Scientist: How can a minibinder cover exposed hydrophobic strands while accommodating the acidic side chains around them? That is the problem at this site on a DUF7668 domain-containing protein from Gammaproteobacteria.

The target is: METNSVIKNREAELPIPSKWRSTIAKIVDALVAKDYVLRSVVPNSELRSPDVASQMRSYIEDYGEKLISLSEKCWDSSVYIWQGKDWLALVDLSTDKEEVSDLVMQLSISELEADFKFTVEMVYVP

The starting binder is: MKLPFFFSDSEDPFFEQLMRLIKFIKEEGATEEEAKEFIKENVDEEYRFLFRHAVRKVFKKRKRRR

Co-folded model of the target and the binder:
């Protein structure tokens, strides 16, 4: 909507564009349902490799709080940047005890002809 | 120095060591700005985005659970 242009500037760390938020939220909702392989249909999304599923499960389940759908505050703190060939996004996750938790989902976004492709890379705790 | 380009599995001891270093720097009394300068001076440009965000996460408000 209002942030539909996606910026290609290697030095500009920016909030997640509106046009990516629906897909990112659907990916997170799959993780909330413990669908770490993304078996649910989330258009134009995939895992970087099969190993990502177990990596994410380990961090999410070891965190000690229940993952929930993204809060609006997560959009205020999540950021992306142009990497020269694609974008890198860091999405802060919500839990039942923390509106913005220490869990971070890292993903890459690349252009398709009419849309974007979302590749989930890992979840970690800084 | 060049950090490992790919942190795919968090199995990389270097990635974990660097995250612990950020926590250590905070515990030694550094400010968030000092930690960001440390990242700027010691981390290759391609990883600075990732670790600058990590600094913000580590320096957020004092946790109440222990």
């Amino acid at each position: 909507m209002e942030t539909n242009s996606v910026i290609k500037n290697r030095e500009a760390e920016l909030p997640i564009p509106s046009k990516w938020r629906s897909t990112i939220a659907k990916i997170v909702d799959a993780l909330v349902a413990k669908d770490y392989v993304l078996r649910s249909v989330v258009p134009n999304s995939e895992l970087r490799s099969p190993d990502v599923a177990s990596q994410m499960r380990s961090y999410i389940e070891d965190y000690g709080e229940k993952l929930i759908s993204l809060s609006e505050k997560c959009w205020d703190s999540s950021v992306y940047i142009w990497q020269g060939k694609d974008w890198l996004a860091l999405v802060d996750l919500s839990t039942d005890k923390e509106e913005v938790s220490d869990l971070v989902m890292q993903l890459s976004i690349s252009e398709l002809e009419a849309d974007f492709k979302f590749t989930v890379e890992m979840v970690y705790v800084p | 120095m060049k950090l490992p380009f790919f942190f795919s599995d968090s199995e990389d001891p270097f990635f974990e060591q660097l995250m612990r270093l950020i926590k250590f720097i905070k515990e030694e009394g550094a400010t968030e700005e000092e930690a960001k300068e440390f990242i700027k001076e010691n981390v290759d440009e391609e990883y600075r985005f990732l670790f600058r965000h990590a600094v913000r996460k580590v320096f957020k408000k004092r946790k109440r659970r222990r």

Colleague: Burying nonpolar surface is generally favorable, but burying a charge without a partner is costly. Every structure and outcome here is computed, not measured.

Scientist: The first step changes the binder's arginine 48 to histidine and lysine 60 to alanine, both in helix 3. Arg48 has no steady contact, and Lys60 grazes the target's Val100. What happens?

Colleague: The pair is predicted to be beneficial, and this becomes the current lead. Neither new residue holds onto the target, so the contacts don't explain the gain.

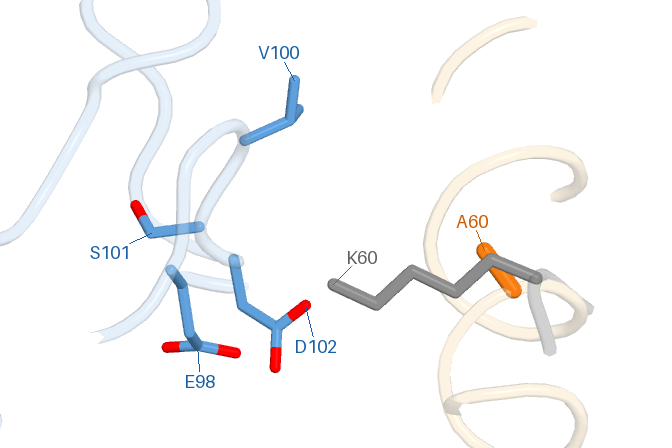
Lysine 60 to alanine near the target's Glu98, Val100 and Asp102, with the old side chain gray, the new one orange and target residues blue. Throughout, dashed lines are the polar contacts of just the one model drawn; the text counts only contacts that most of the models share.

Scientist: Next, phenylalanine 15 to leucine in helix 1, and leucine 50 to glutamine in helix 3? Phe15 rests on the target's Tyr124, Leu50 on its Leu88 and Leu90.

Colleague: The modelled interface improves, and both mutations join the current lead. Leu15 brushes the target's Tyr59 and Met122, while Gln50 keeps both leucine contacts. The binder shifts: its Phe14 settles on the target's Met122 and Tyr124, and its Ile22 replaces Met19 against the target's Pro126. That reseating of helix 1 may be the benefit, though neither mutation can be credited alone.

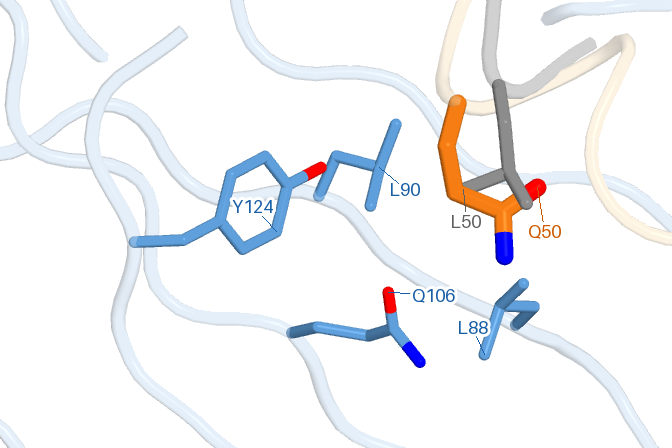
Leucine 50 to glutamine beside the target's Leu88, Leu90, Gln106 and Tyr124.

Scientist: What about leucine 18 to valine with phenylalanine 49 to valine? Leu18 lies against the target's Tyr124 and Pro126. Phe49, in helix 3, spans its Glu13, Val79, Tyr80, Ile81, Leu88 and Leu90.

Colleague: The modelled interaction gets much weaker. The pose moves, Val18 loses Tyr124, and Val49 reaches only Glu13, Ile81 and Leu88. Both valines are probably too short to cover these surfaces.

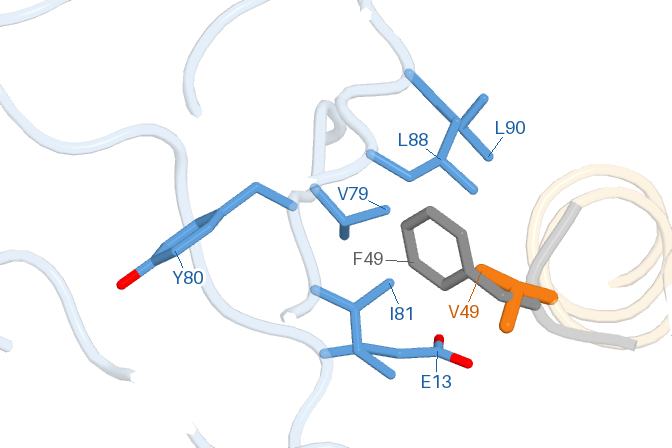
Phenylalanine 49 to valine among the target's Glu13, Val79, Tyr80, Ile81, Leu88 and Leu90.

Scientist: And glutamine 50 back to leucine, with lysine 57 to isoleucine? Gln50 touches the target's Leu88 and Leu90. Lys57 forms a salt bridge with its Asp92, hydrogen-bonds to its Ser101 backbone and lies along Asp102, Val104 and Pro126.

Colleague: That is predicted to be strongly deleterious. The binder shifts, and Leu50 keeps the leucine contacts, but Ile57 retains only Asp102 and Pro126. Isoleucine can supply neither the salt bridge nor the hydrogen bond, which is the likelier cause.

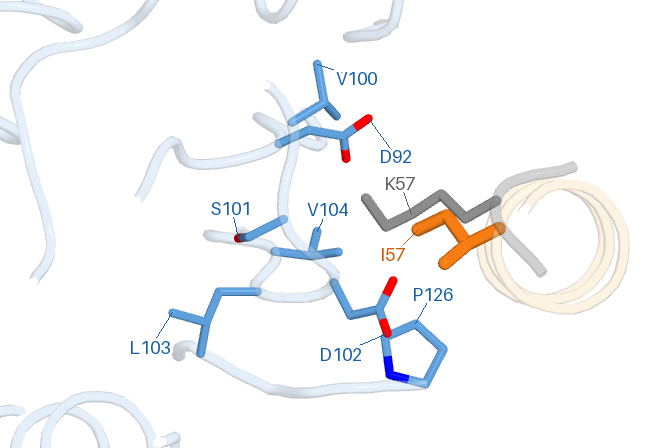
Lysine 57 to isoleucine near the target's Asp92, Ser101, Asp102, Val104 and Pro126.

Scientist: Suppose phenylalanine 49 to valine comes with arginine 65 to tyrosine. Phe49 covers that hydrophobic patch, and Arg65 has no steady contact.

Colleague: The modelled interface deteriorates. Val49 again misses the target's Val79, Tyr80 and Leu90, and the binder's His53 loses Val79 too. Tyr65 makes no lasting contact, so the missing ring is the probable reason.

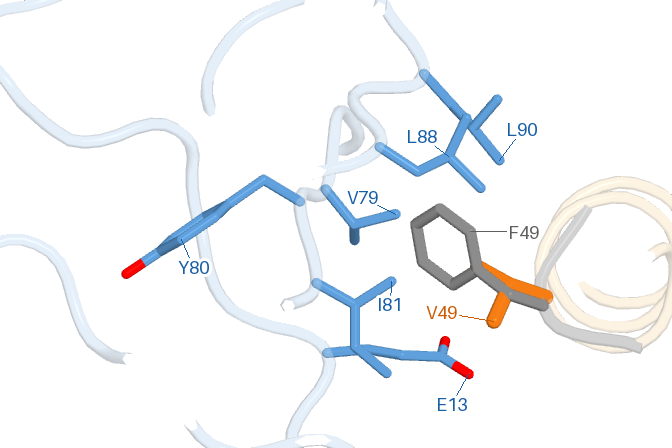
Phenylalanine 49 to valine, with the target's Val79, Tyr80, Ile81, Leu88 and Leu90.

Scientist: Then alanine 54 to leucine and valine 58 to isoleucine, in helix 3? Ala54 meets the target's Pro126, while Val58 has no steady partner.

Colleague: A large loss: the modelled interaction gets far weaker. Leu54 still meets Pro126 and Ile58 skims it, but the pose changes and the binder's Phe14 and Ile22 lose their contacts. Extra bulk may push helix 1 out of place.

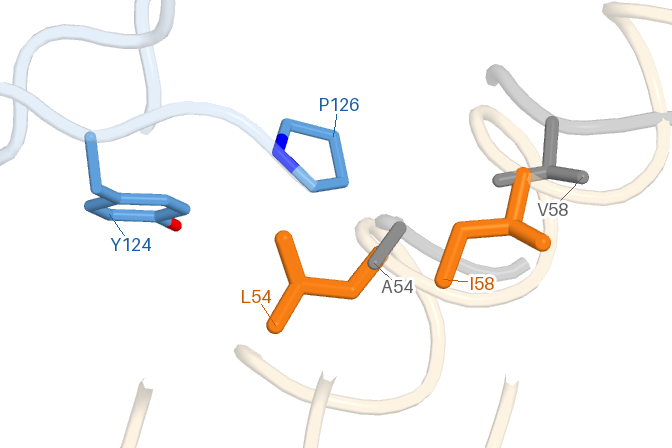
Alanine 54 to leucine and valine 58 to isoleucine near the target's Tyr124 and Pro126.

Scientist: How about arginine 52 to tyrosine and histidine 53 to arginine? Arg52 makes a salt bridge with the target's Glu13. His53 sits against its Val79, Leu90 and Val104 and hydrogen-bonds to Asp92.

Colleague: The modelled interface deteriorates sharply. Tyr52 loses Glu13. Arg53 gains a salt bridge to Asp92 and a hydrogen bond to the target's Ser77 backbone, but gives up Val104. In the shifted pose, the binder's Lys57 loses its bond to Ser101, so the longer arginine may disturb its neighbor.

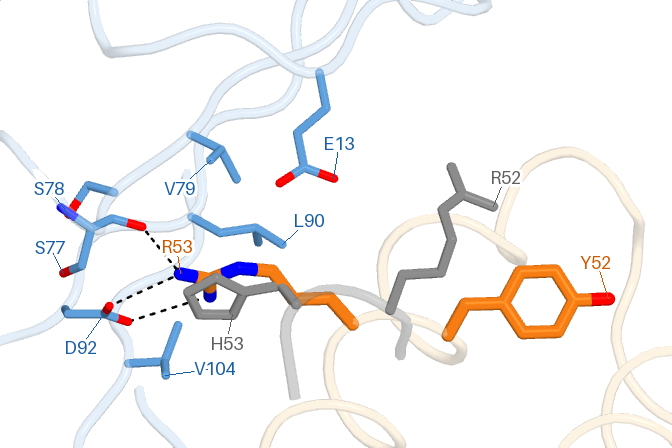
Arginine 52 to tyrosine and histidine 53 to arginine, with the target's Glu13, Ser77, Val79, Leu90 and Asp92.

Scientist: And glutamine 50 to lysine with arginine 52 to tyrosine? The old residues touch the target's Leu88 and Leu90, and its Glu13, respectively.

Colleague: These are predicted to be highly deleterious. Lys50 trades Leu88 for the target's Tyr124 and a hydrogen bond to its Gln106, and Tyr52 only grazes Glu13. The binder's Phe14 and Ile22 lose their contacts. Either the lost salt bridge or lysine intruding beside Tyr124 could be responsible.

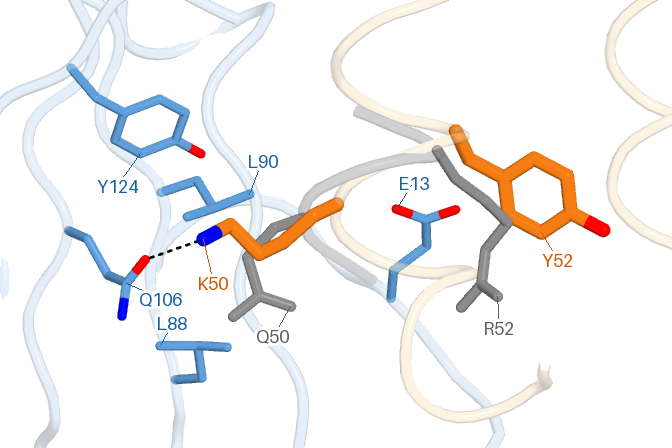
Glutamine 50 to lysine and arginine 52 to tyrosine near the target's Glu13, Leu88, Leu90, Gln106 and Tyr124.

Scientist: What of phenylalanine 49 to valine with alanine 54 to methionine? Phe49 covers the patch around the target's Ile81, and Ala54 touches its Pro126.

Colleague: The modelled interaction weakens greatly. Val49 covers less, as before. Met54 keeps Pro126, but the binder moves and its Phe14 and Ile22 come away. This resembles the step with Leu54, suggesting crowding on top of the lost ring.

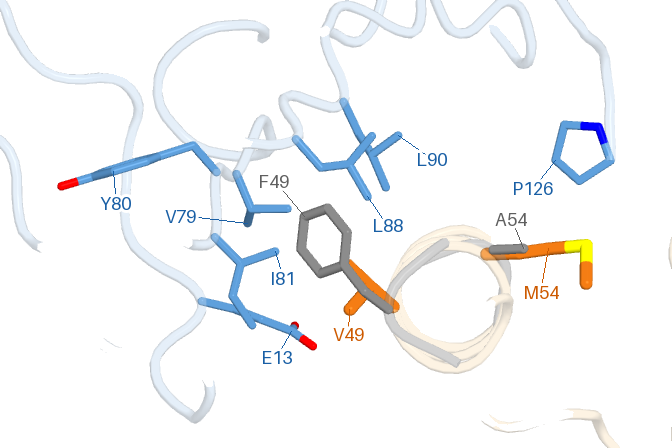
Phenylalanine 49 to valine and alanine 54 to methionine, with the target's Val79, Ile81, Leu88, Leu90 and Pro126.

Scientist: Now phenylalanine 14 to glutamine and arginine 52 to glutamine? Phe14 lies on the target's Met122 and Tyr124, and Arg52 pairs with its Glu13.

Colleague: The modelled interface deteriorates badly. Gln14 has no steady contact, and Gln52 only brushes Glu13. Hydrophobic cover and a charge pair vanish together, so their shares can't be separated.

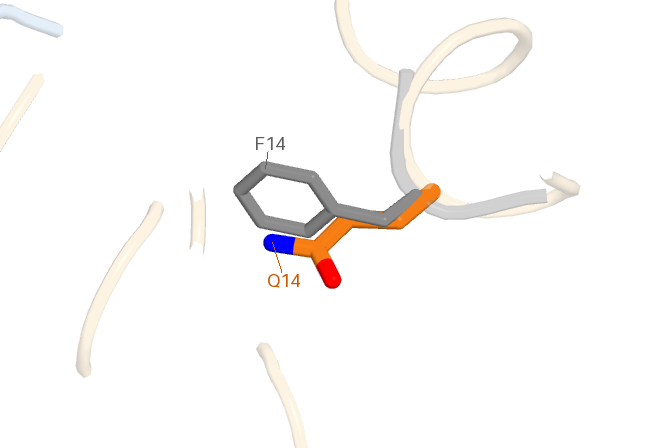
Phenylalanine 14 to glutamine, with the old binder overlaid on the new pose and no target residue near enough to draw.

Scientist: Leucine 15 to threonine, with arginine 56 to aspartate? Leu15 lightly touches the target's Tyr59 and Met122, and Arg56 forms a salt bridge with its Glu13.

Colleague: The pair is predicted to be neutral, and the current lead stays. Neither new residue holds a contact, while the binder's Gln50 gains a hydrogen bond to the target's Gln106. Arg56 seems dispensable, perhaps because Arg52 can still pair with Glu13.

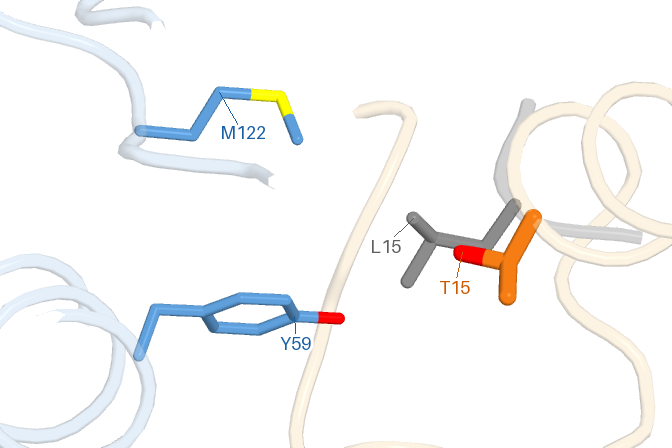
Leucine 15 to threonine near the target's Tyr59 and Met122.

Scientist: What about lysine 2 to proline and phenylalanine 14 to tyrosine? Lys2, in a loop, has no steady contact, and Phe14 rests on the target's Met122 and Tyr124.

Colleague: The modelled interaction becomes much weaker. Pro2 makes no lasting contact, Tyr14 just skims Tyr124, and the binder's Ile22 leaves the target's Pro126. The added hydroxyl may suit this spot poorly, though proline could also affect the loop.

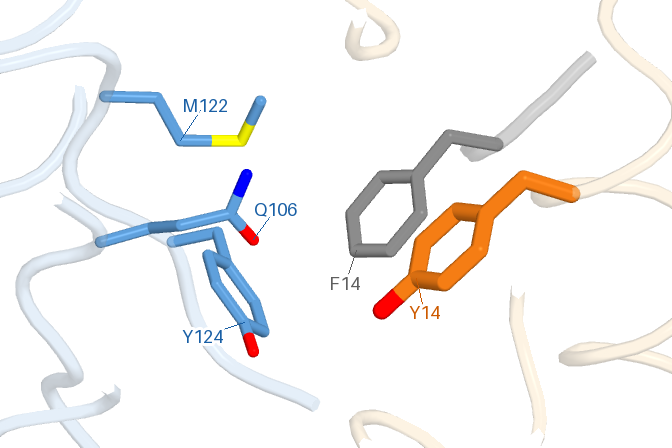
Phenylalanine 14 to tyrosine beside the target's Gln106, Met122 and Tyr124.

Scientist: And phenylalanine 14 to tryptophan with isoleucine 22 to lysine? Phe14 touches the target's Met122 and Tyr124, Ile22 its Pro126.

Colleague: That is predicted to be deleterious. The pose shifts, and Trp14 keeps Tyr124 but loses Met122. Lys22 stays against Pro126 and adds a hydrogen bond to its backbone. The larger ring may fit less well, and the new bond apparently doesn't compensate.

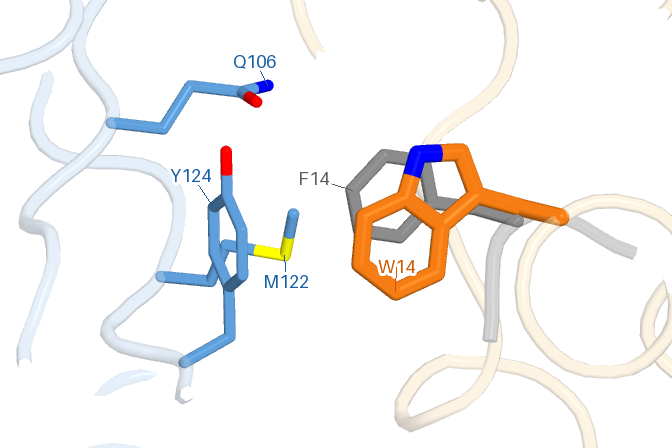
Phenylalanine 14 to tryptophan near the target's Gln106, Met122 and Tyr124.

Scientist: Then phenylalanine 14 to asparagine and arginine 64 to glutamate? Phe14 has those same partners, and Arg64, in helix 3, grazes the target's Val100.

Colleague: The modelled interface deteriorates severely. Neither replacement keeps a contact, and as the binder moves, its Ile22 loses the target's Pro126. Asparagine is probably too small and polar here, and glutamate may be unwelcome near the target's acidic loop.

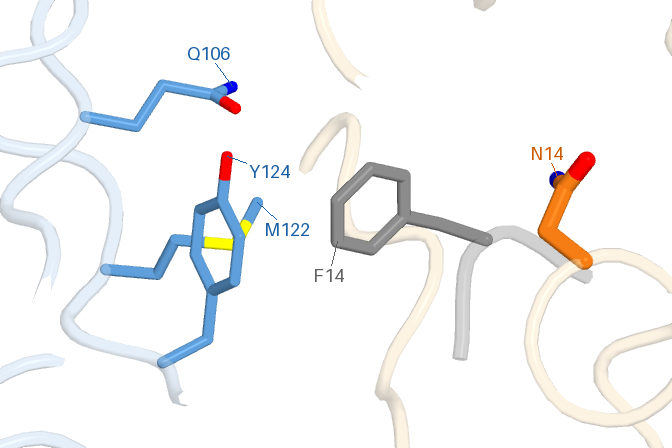
Phenylalanine 14 to asparagine, with the target's Gln106, Met122 and Tyr124.

Scientist: How do leucine 18 to methionine and histidine 53 to asparagine fare? Leu18 contacts the target's Tyr124 and Pro126. His53 contacts its Val79, Leu90, Val104 and Asp92.

Colleague: The modelled interaction gets weaker. Met18 keeps only Pro126, and Asn53 only Leu90. The pose shifts, and the binder's Lys57 loses its bond to the target's Ser101. Asparagine seems unable to match histidine's combination of a flat ring and a well-placed hydrogen bond.

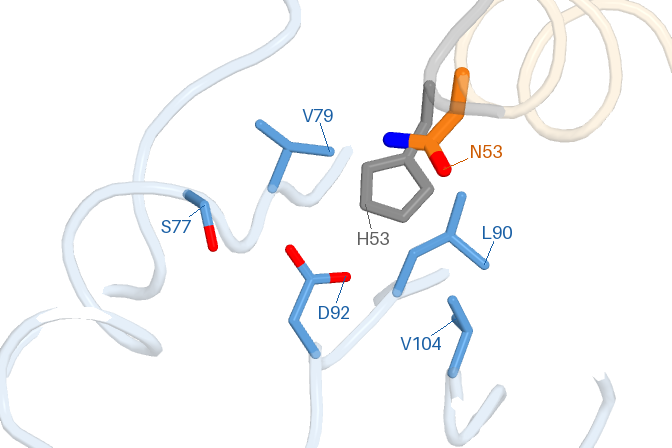
Histidine 53 to asparagine among the target's Val79, Leu90, Asp92 and Val104.

Scientist: Next, phenylalanine 49 to arginine and lysine 61 to glutamate? Phe49 covers the hydrophobic strands, and Lys61, in helix 3, forms salt bridges with the target's Glu98 and Asp102.

Colleague: They are predicted to be severely deleterious. The binder has no reliable placement, so its new contacts can't be read. Plausibly, a charge on the hydrophobic patch and an acid facing acids both cost something.

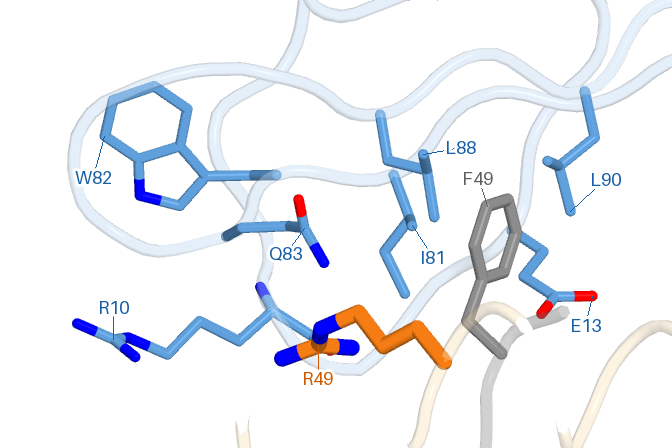
Phenylalanine 49 to arginine, with the target's Glu13, Ile81, Leu88 and Leu90.

Scientist: And lysine 2 to asparagine with histidine 53 to arginine? Lys2 has no steady partner, while His53 sits on the target's Val79, Leu90 and Val104 and bonds to its Asp92.

Colleague: Here the modelled interface deteriorates greatly. Asn2 makes no lasting contact. Arg53 again bonds to the target's Ser77 and Asp92 but loses Val104, and the binder shifts, pulling its Phe14 and Ile22 away. With Arg52 retained this time, arginine at 53 looks like a poor fit despite its salt bridge.

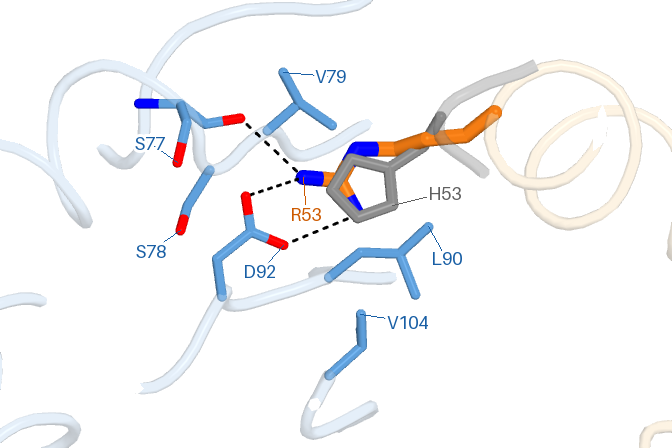
Histidine 53 to arginine near the target's Ser77, Val79, Leu90, Asp92 and Val104.

Scientist: What about phenylalanine 14 to leucine and alanine 54 to tyrosine? Phe14 meets the target's Met122 and Tyr124, Ala54 its Pro126.

Colleague: The combination is predicted to be deleterious. Leu14 has no steady contact, and Tyr54 stays on Pro126. In the shifted pose, the binder's Phe6 reaches Met122 and its Met19 replaces Ile22 at Pro126. Bulk at 54 may again displace helix 1, with these substitute contacts perhaps softening the loss.

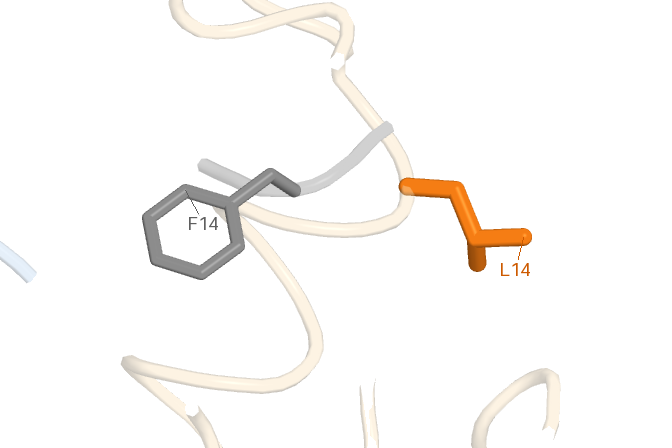
Phenylalanine 14 to leucine, with the old binder superimposed on the new pose and no target residue within drawing range.

Scientist: Which design comes out best overall?

Colleague: The lead from the second step, carrying leucine at 15, histidine at 48, glutamine at 50 and alanine at 60. It is predicted to be far better than the start, with a confidently modelled interface.

Its sequence is: MKLPFFFSDSEDPFLEQLMRLIKFIKEEGATEEEAKEFIKENVDEEYHFQFRHAVRKVFAKRKRRR

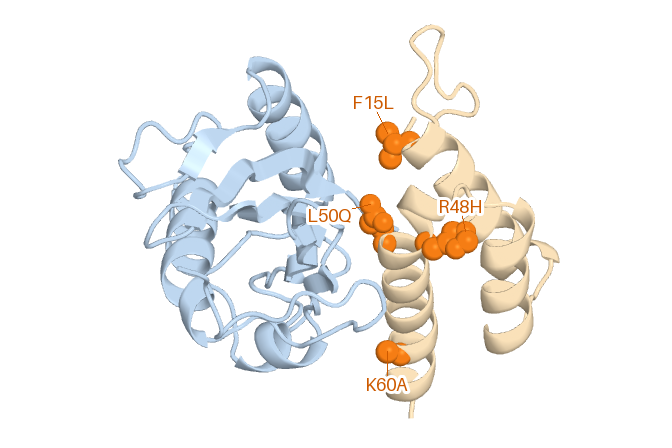
The whole final complex, with the target pale blue, the binder pale orange and side chains that differ from the start as orange spheres.

Scientist: So what does this target want from a binder?

Colleague: The predictions favor hydrophobic cover bordered by positive charge, though paired mutations leave individual contributions uncertain. In helix 3, they favor Phe49 across the target's Val79 to Ile81, Leu88 and Leu90, with Gln50 alongside. His53 and Lys57 suit the target's Asp92 and Val104, combining nonpolar contact with polar bonds. Arg52 pairs with its Glu13, and Lys61 with its Glu98 and Asp102, while Arg56 appears replaceable.

In helix 1, they favor Phe14 on the target's Met122 and Tyr124, with aliphatic Leu18 and Ile22 around its Pro126 and a small Ala54 nearby in helix 3. They argue against replacing either phenylalanine, enlarging position 54, removing the charge at 52, 57 or 61, and accepting a new polar bond at the expense of the surrounding fit.